Student: The surface this nanobody covers is a helix face and a neighbouring acidic loop on uL18, a protein of the bacterial large ribosomal subunit.

The target sequence is MIKKRSQVRAKKKLKIRSRLSGSSERPRLSVYRTARHIYVQAIDDQCGVTLACAGSTDPDFDGANGGNIEAAKEVGKILASRLLDKGVKEVVFDRNAFLYHGRIKALADAAREAGLKF

The starting nanobody is EVQLVESGGGLVQPGGSLRLSCAASGFSIDLYIMGWFRQAPGQEREFVALIGRSGKKTDYEDSAKGRFTISRDNAKNTVYLQMNSLKPEDTGVYFCAAAAYGSADDSMYRYWGQGTQVTVSS

A model of the two together, with the target as the first chain:
Amino acid sequence: MIKKRSQVRAKKKLKIRSRLSGSSERPRLSVYRTARHIYVQAIDDQCGVTLACAGSTDPDFDGANGGNIEAAKEVGKILASRLLDKGVKEVVFDRNAFLYHGRIKALADAAREAGLKF
Amino acid sequence: EVQLVESGGGLVQPGGSLRLSCAASGFSIDLYIMGWFRQAPGQEREFVALIGRSGKKTDYEDSAKGRFTISRDNAKNTVYLQMNSLKPEDTGVYFCAAAAYGSADDSMYRYWGQGTQVTVSS
């Protein structure tokens, strides 16, 4: 019984890590936000490299405030265009994450509408 | 298939005006910073203007300031360049381009149109 539970936890833990691990062909989106700003990185976990990033403090960000849904949408568009420039069309993003709503959801939805698959 | 198609070029006298249009297909321009470049025969392509994704931020090369206005209509998937007070040195092929990063450096632009000829001559 105990041995089975330990094996199941280990298998489930490995599955979660595999699902959330980014690669150069399918980088992992990592979103960070504060009250006034939102940021995203596309990470190749195998190499420890950020393939592209975007944020509401980006020089190319048009908005005045990073704290709203429209800012999150623009940041999603910025990231998507930068990944598409590199030929990257797929990403890994945990849509079951605790905070998948509001600005984070808006960023992800804009990135998907731009042509990223996840 | 991604395409940018410029139009509105032509022959105009010094002091005249032209409005260039750039219609995009195969992608939505609201994803990109849009720019205009120009190239005279035997010259390198040079930056003219750019406009941010929502149309709020613009930048111009020095000689274009006050004479040219870049604008965009994301709903029509089209970007424009209004050129007033045209001078002979404005003569060249005008290209529309799209980039993920704002820059006067043409190497930063991923998608390009074929260009429209503007000739300013008396």

Tutor: All structures and binding changes here come from computation, not measurement. Numbering runs sequentially along each chain, without an antibody scheme, and mutations are always in the binder.

Student: With isoleucine in place of Leu31, does the binder hold on any differently?

Tutor: Yes, it is predicted to hold on better. This CDR1 residue still rests against target Lys77 and Ala114 and keeps its backbone hydrogen bond to target Ser81, but now also packs against that serine. Branching nearer the backbone may suit this helix face. This mutant becomes the reference, our best design so far and the base for further mutations.

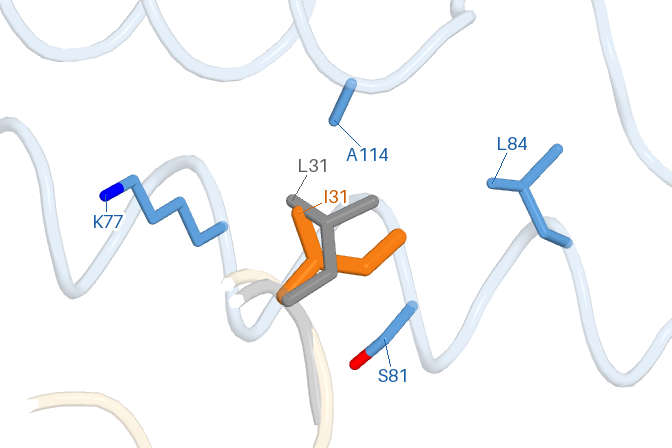
Isoleucine (orange) in place of Leu31 (gray), with target Lys77, Ser81, Leu84 and Ala114 (blue). These views use one predicted model apiece and draw its polar contacts as dashes; the text follows the consensus of the predictions, so the two can differ.

Student: Do threonine in place of Ile31, histidine in place of Lys57 and isoleucine in place of Tyr101 enhance binding?

Tutor: No, they greatly reduce predicted binding, and no reliable complex emerges. Besides Ile31's packing, they put at risk Lys57's hydrogen bonds to the backbone of target Pro59 and Phe61, and Tyr101's contact with target Arg82. Their effects cannot be separated.

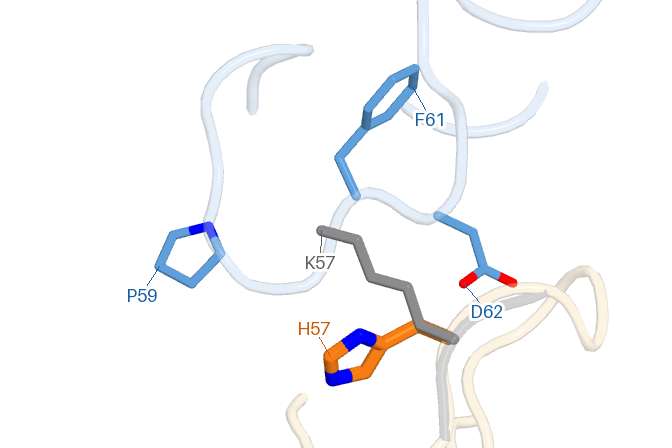
Histidine in place of Lys57, overlaid on the reference pose, with target Pro59, Phe61 and Asp62.

Student: Is binding diminished with lysine in place of Tyr101 and arginine in place of Gly102?

Tutor: Yes, modelled binding is diminished. In CDR3, Tyr101 lies against target Arg82, whereas lysine only grazes target Asp60. Position 102 keeps its backbone bond to Asp60, but binder Ile31 and Arg53 lose theirs to target Ser81 and Asp62, suggesting a wider disturbance.

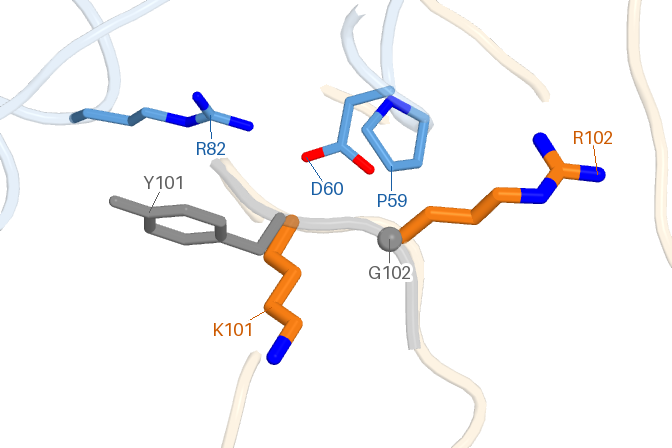
Lysine in place of Tyr101 and arginine in place of Gly102, with target Pro59, Asp60 and Arg82.

Student: Do glutamate in place of Gly52, leucine in place of Arg53 and arginine in place of Lys56 make a better or worse binder?

Tutor: A far worse one, by prediction, with no dependable placement. These CDR2 positions all meet target Asp62, which might repel the glutamate. Leucine also cannot reproduce Arg53's side-chain hydrogen bond to target Ser81, though neither cause is isolated.

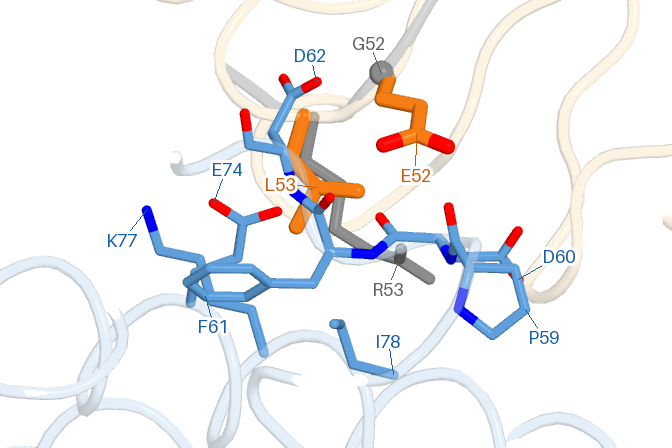
Glutamate in place of Gly52 and leucine in place of Arg53, overlaid on the reference pose, with target Asp62 and Ile78.

Student: Is the mutant with leucine in place of Ala100 a stronger binder?

Tutor: No, it is expected to be much weaker. Alanine nestles against target Ser81 and Arg82, where leucine probably lacks room, although the mutant's structure is too uncertain to show this.

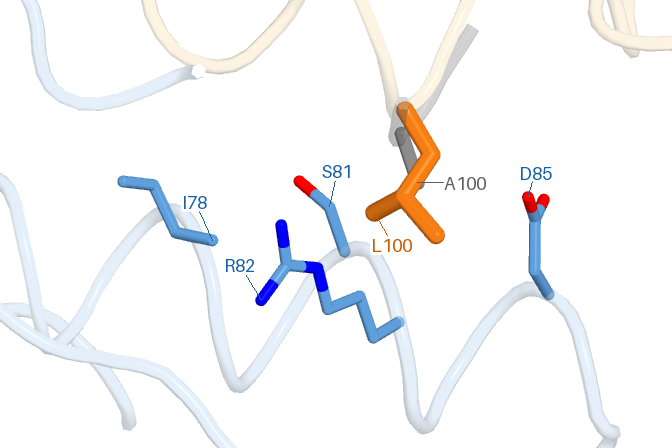
Leucine in place of Ala100, with target Ile78, Ser81, Arg82 and Asp85.

Student: Is serine in place of Arg53 likely to make the binder stickier?

Tutor: No, it is predicted to be far less sticky, without a settled pose. Arginine lies along target Ile78 and hydrogen-bonds to target Ser81. Serine is presumably too short to do both.

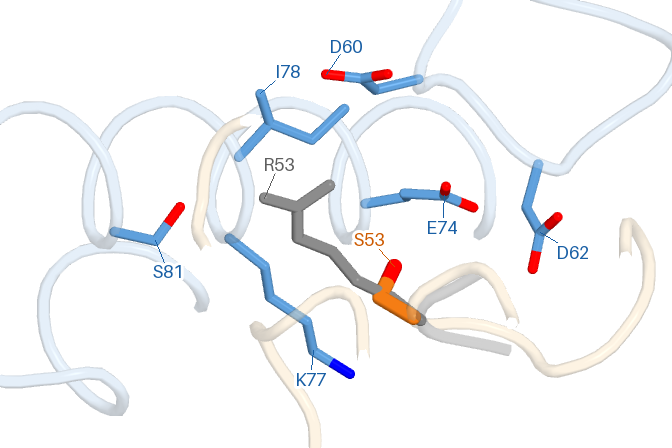
Serine in place of Arg53, overlaid on the reference pose, with target Asp62, Ile78 and Ser81.

Student: If we put lysine in place of Ile31, does the hold change?

Tutor: Yes, the modelled binder loses much of its hold and cannot be placed reliably. Isoleucine offers a nonpolar surface to target Lys77 and Ala114, whereas lysine would bring a positive charge close to another.

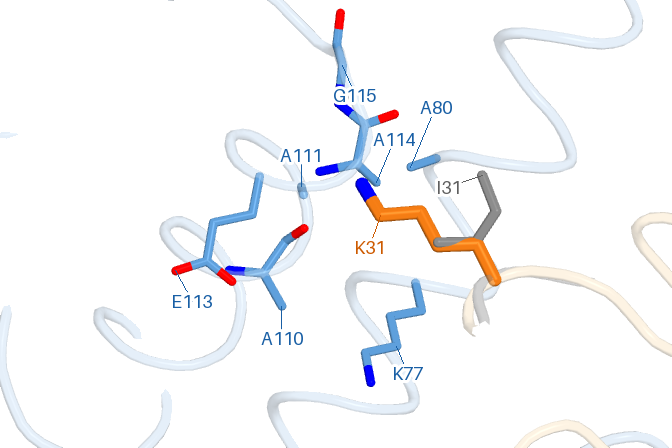
Lysine in place of Ile31, overlaid on the reference pose, with target Lys77, Glu113 and Ala114.

Student: Do arginine in place of Ile33 and lysine in place of Arg110 enhance binding?

Tutor: No, computed binding falls sharply, leaving the new contacts unknown. In the reference, Ile33 touches target Asp60 and Arg110 engages target Asp85. Exchanging a compact hydrophobic residue for arginine is the larger chemical change, but either mutation could contribute.

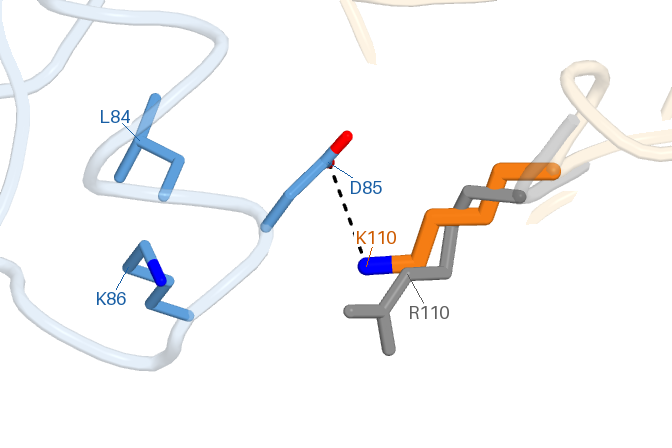
Lysine in place of Arg110, with target Leu84, Asp85 and Lys86.

Student: Is binding diminished with arginine in place of Tyr32?

Tutor: Yes, severely, according to the prediction, which finds no convincing arrangement. The tyrosine leans on target Ser81, and a flexible, charged chain may be a poor substitute for its flat ring.

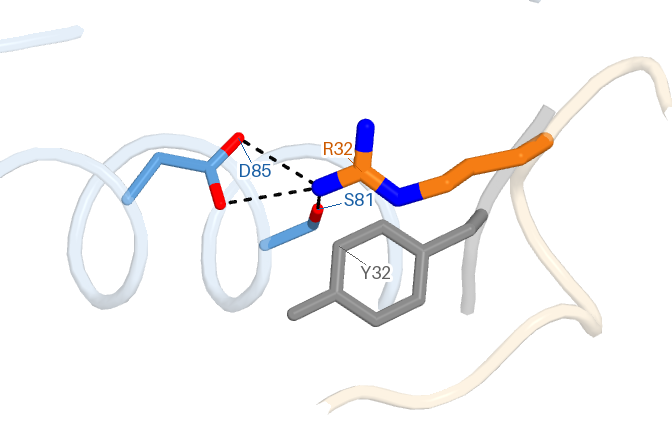
Arginine in place of Tyr32, with target Ser81 and Asp85.

Student: How would you assess asparagine in place of Ile33, better or worse?

Tutor: A much worse binder is predicted, with its position unresolved. Ile33 packs against target Asp60. Asparagine is similar in size but polar, so nonpolar packing seems to matter even beside a charged residue.

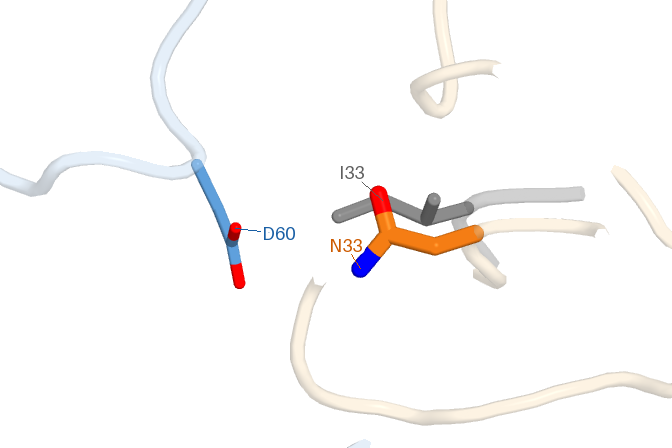
Asparagine in place of Ile33, with target Asp60.

Student: Is the binder stronger with arginine in place of both Lys56 and Gly102?

Tutor: Yes, it is computed to be stronger. Arg56 keeps the backbone bond to target Asp62, adds a hydrogen bond to that residue's backbone, and lies along target Asp62, Gly63 and Ala64. Arg102 simply retains the backbone bond to target Asp60. Elsewhere, binder Arg53 reaches target Glu74 and binder Ser54 gains a bond to Asp62, while Ile31 loses its packing on target Ser81. The contacts point toward Arg56 without proving it responsible. Both mutations enter the reference.

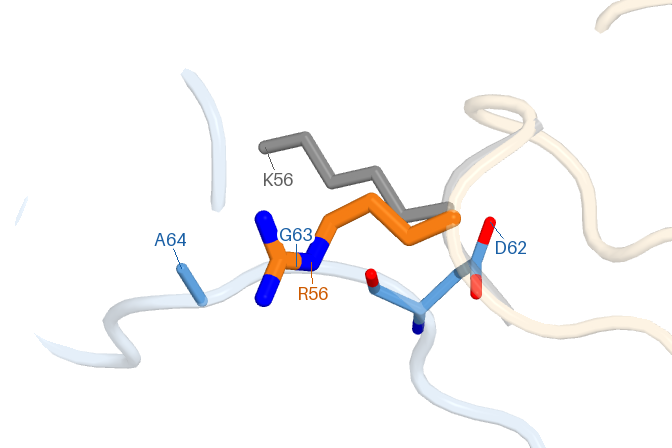
Arginine in place of Lys56, with target Asp62, Gly63 and Ala64.

Student: Would alanine in place of Ser54 make it stickier?

Tutor: No, predicted binding is about the same. Alanine gives up serine's side-chain hydrogen bonds to target Asp62 but keeps the backbone bond and packing, while binder Lys57 gains a bond to target Pro59. The hydroxyl looks dispensable, though the reference keeps serine.

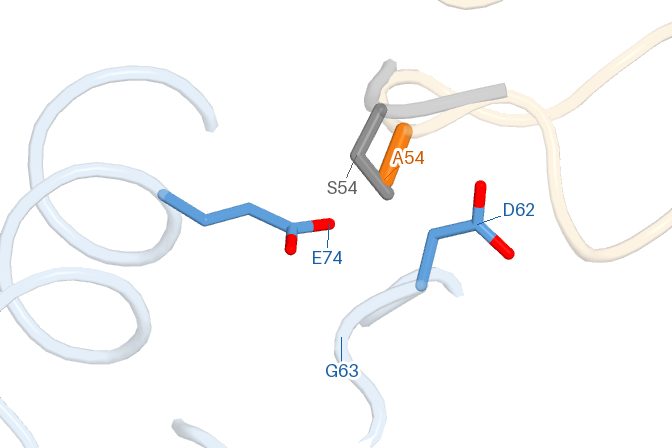
Alanine in place of Ser54, with target Asp62, Gly63 and Glu74.

Student: With tyrosine in place of Arg53 and lysine in place of Arg102, does it hold on differently?

Tutor: Yes, its modelled hold is far poorer. Tyrosine touches target Asp60 and Ile78 but lacks Arg53's bonds to target Asp62 and Ser81. Binder Asp30, Tyr32 and Ile33 also lose packing. Gains such as Lys102's bond to the backbone of target Pro59 apparently cannot compensate.

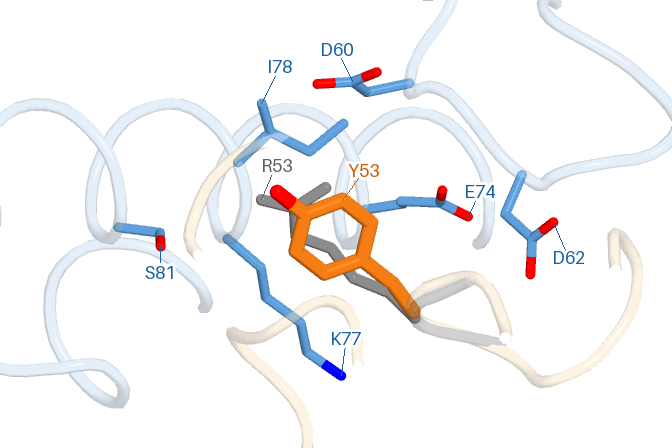
Tyrosine in place of Arg53, with target Asp60, Asp62, Ile78 and Ser81.

Student: Do serine in place of Ala100, glycine in place of Arg102 and lysine in place of Arg110 enhance binding?

Tutor: Yes, they enhance predicted binding. Ser100 keeps alanine's packing and adds a hydrogen bond to target Asp85 and a backbone bond to target Arg82. Lys110 trades a salt bridge with Asp85 for a bond to its backbone, Gly102 still bonds to target Asp60, and Ile31 regains its packing on target Ser81. Serine plausibly helps, but the credit belongs to the set, and all three join the reference.

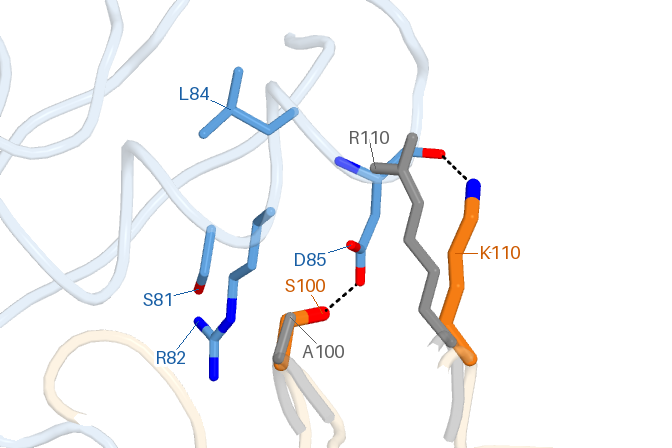
Serine in place of Ala100 and lysine in place of Arg110, with target Ser81, Arg82 and Asp85.

Student: Does aspartate in place of Ile31 diminish binding?

Tutor: Yes, drastically in the model, which yields no trustworthy pose. Although target Lys77 offers an opposite charge, both charges now fare badly here, suggesting that isoleucine's nonpolar fit against Lys77, Ser81 and Ala114 is what counts.

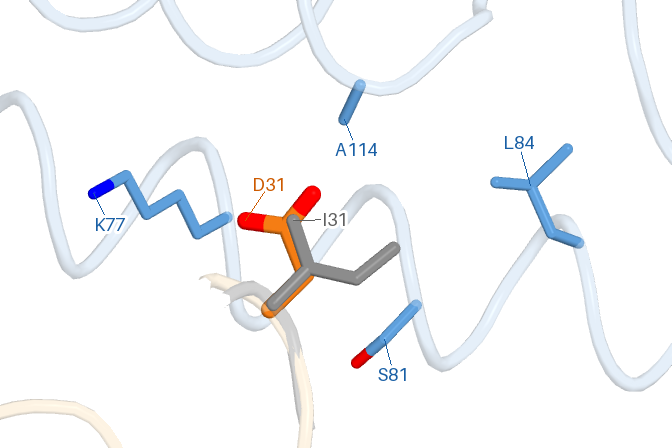
Aspartate in place of Ile31, overlaid on the reference pose, with target Lys77, Ser81 and Ala114.

Student: Is the binder better or worse with glutamate in place of Asp30, phenylalanine in place of Arg53 and isoleucine in place of Gly102?

Tutor: It is expected to be far worse. Glutamate preserves the salt bridge to target Lys77, and isoleucine adds packing on target Asp60. Phenylalanine, however, cannot hydrogen-bond to target Ser81, and although binder Ser100 now does, Tyr32 and Ile33 again lose their packing. The resemblance to the Tyr53 mutant casts suspicion on the ring.

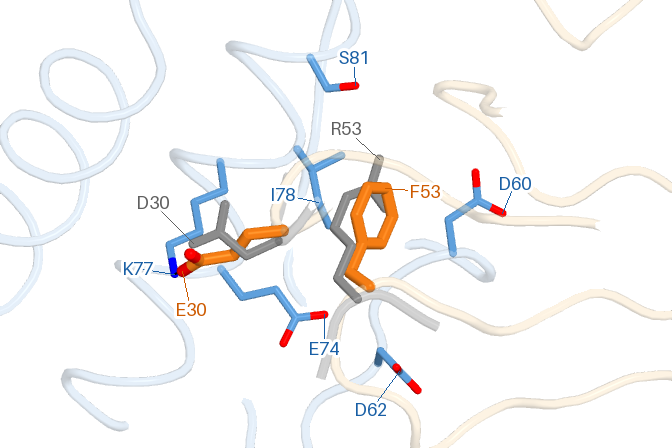
Phenylalanine in place of Arg53 and glutamate in place of Asp30, with target Asp60, Lys77, Ile78 and Ser81.

Student: Does arginine in place of Ser100 give a stronger binder?

Tutor: No, a much weaker one is predicted, with no clear binding geometry. Serine fits among target Ser81, Arg82 and Asp85. Arginine, like leucine earlier, is probably too bulky.

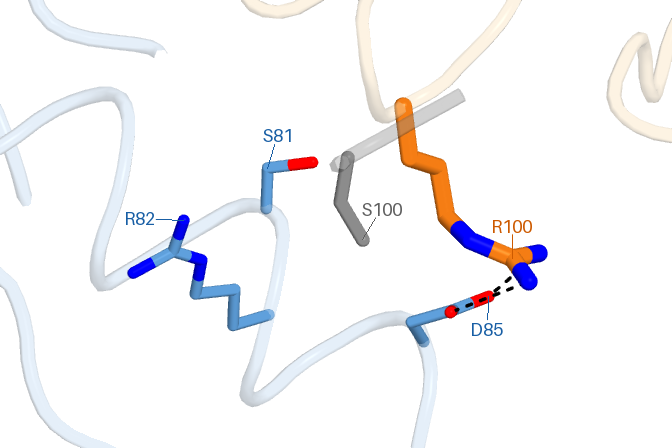
Arginine in place of Ser100, with target Ser81, Arg82 and Asp85.

Student: Is arginine in place of Tyr101 likely to make it stickier?

Tutor: No, it is computed to be less sticky. Arginine still contacts target Arg82, but brings like charges together, and binder Ser100 loses its backbone bond there. Repulsion would also fit the earlier mutant containing Lys101.

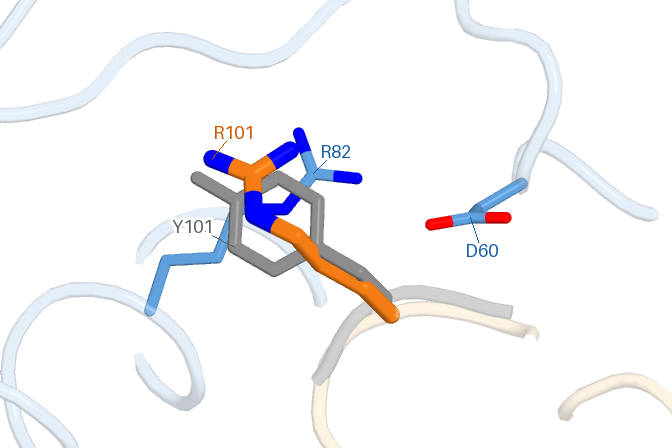
Arginine in place of Tyr101, with target Asp60 and Arg82.

Student: Which design comes out best overall?

Tutor: The current reference, which differs from the start by carrying Ile31, Arg56, Ser100 and Lys110. Its predicted binding is far better, and its interface is modelled with confidence.

Its sequence is EVQLVESGGGLVQPGGSLRLSCAASGFSIDIYIMGWFRQAPGQEREFVALIGRSGRKTDYEDSAKGRFTISRDNAKNTVYLQMNSLKPEDTGVYFCAAASYGSADDSMYKYWGQGTQVTVSS

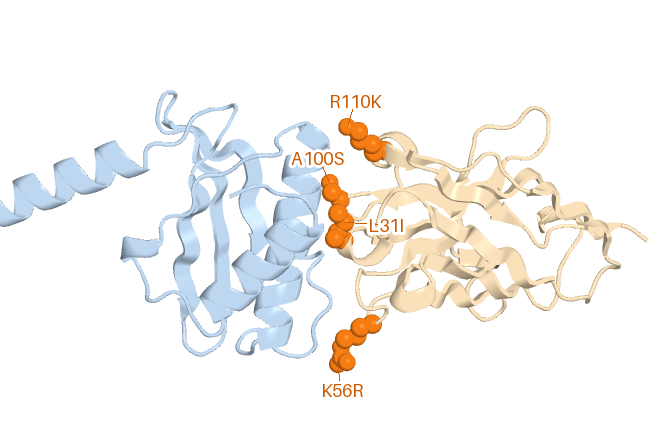
The final complex, with the target pale blue, the binder pale orange and side chains differing from the start as orange spheres.

Student: So what does this target want from a binder?

Tutor: Along the target's helix, the predictions favor isoleucine at binder position 31, tyrosines at 32 and 101, and a small residue at 100, where serine can bond to target Asp85. Binder Arg53 links helix and loop, while Asp30 and Lys110 meet target Lys77 and Asp85, though their individual worth is untested.

At the acidic loop, they favor nonpolar Ile33 and extensive backbone hydrogen bonding, with the binder's long, basic Arg56 and Lys57 reaching the target's main chain. Position 54 accepts serine or alanine, and glycine suffices at 102. They argue against charge at 31, arginine at 32, polar residues at 33, short or aromatic replacements at 53, bulk at 100 and positive charge at 101.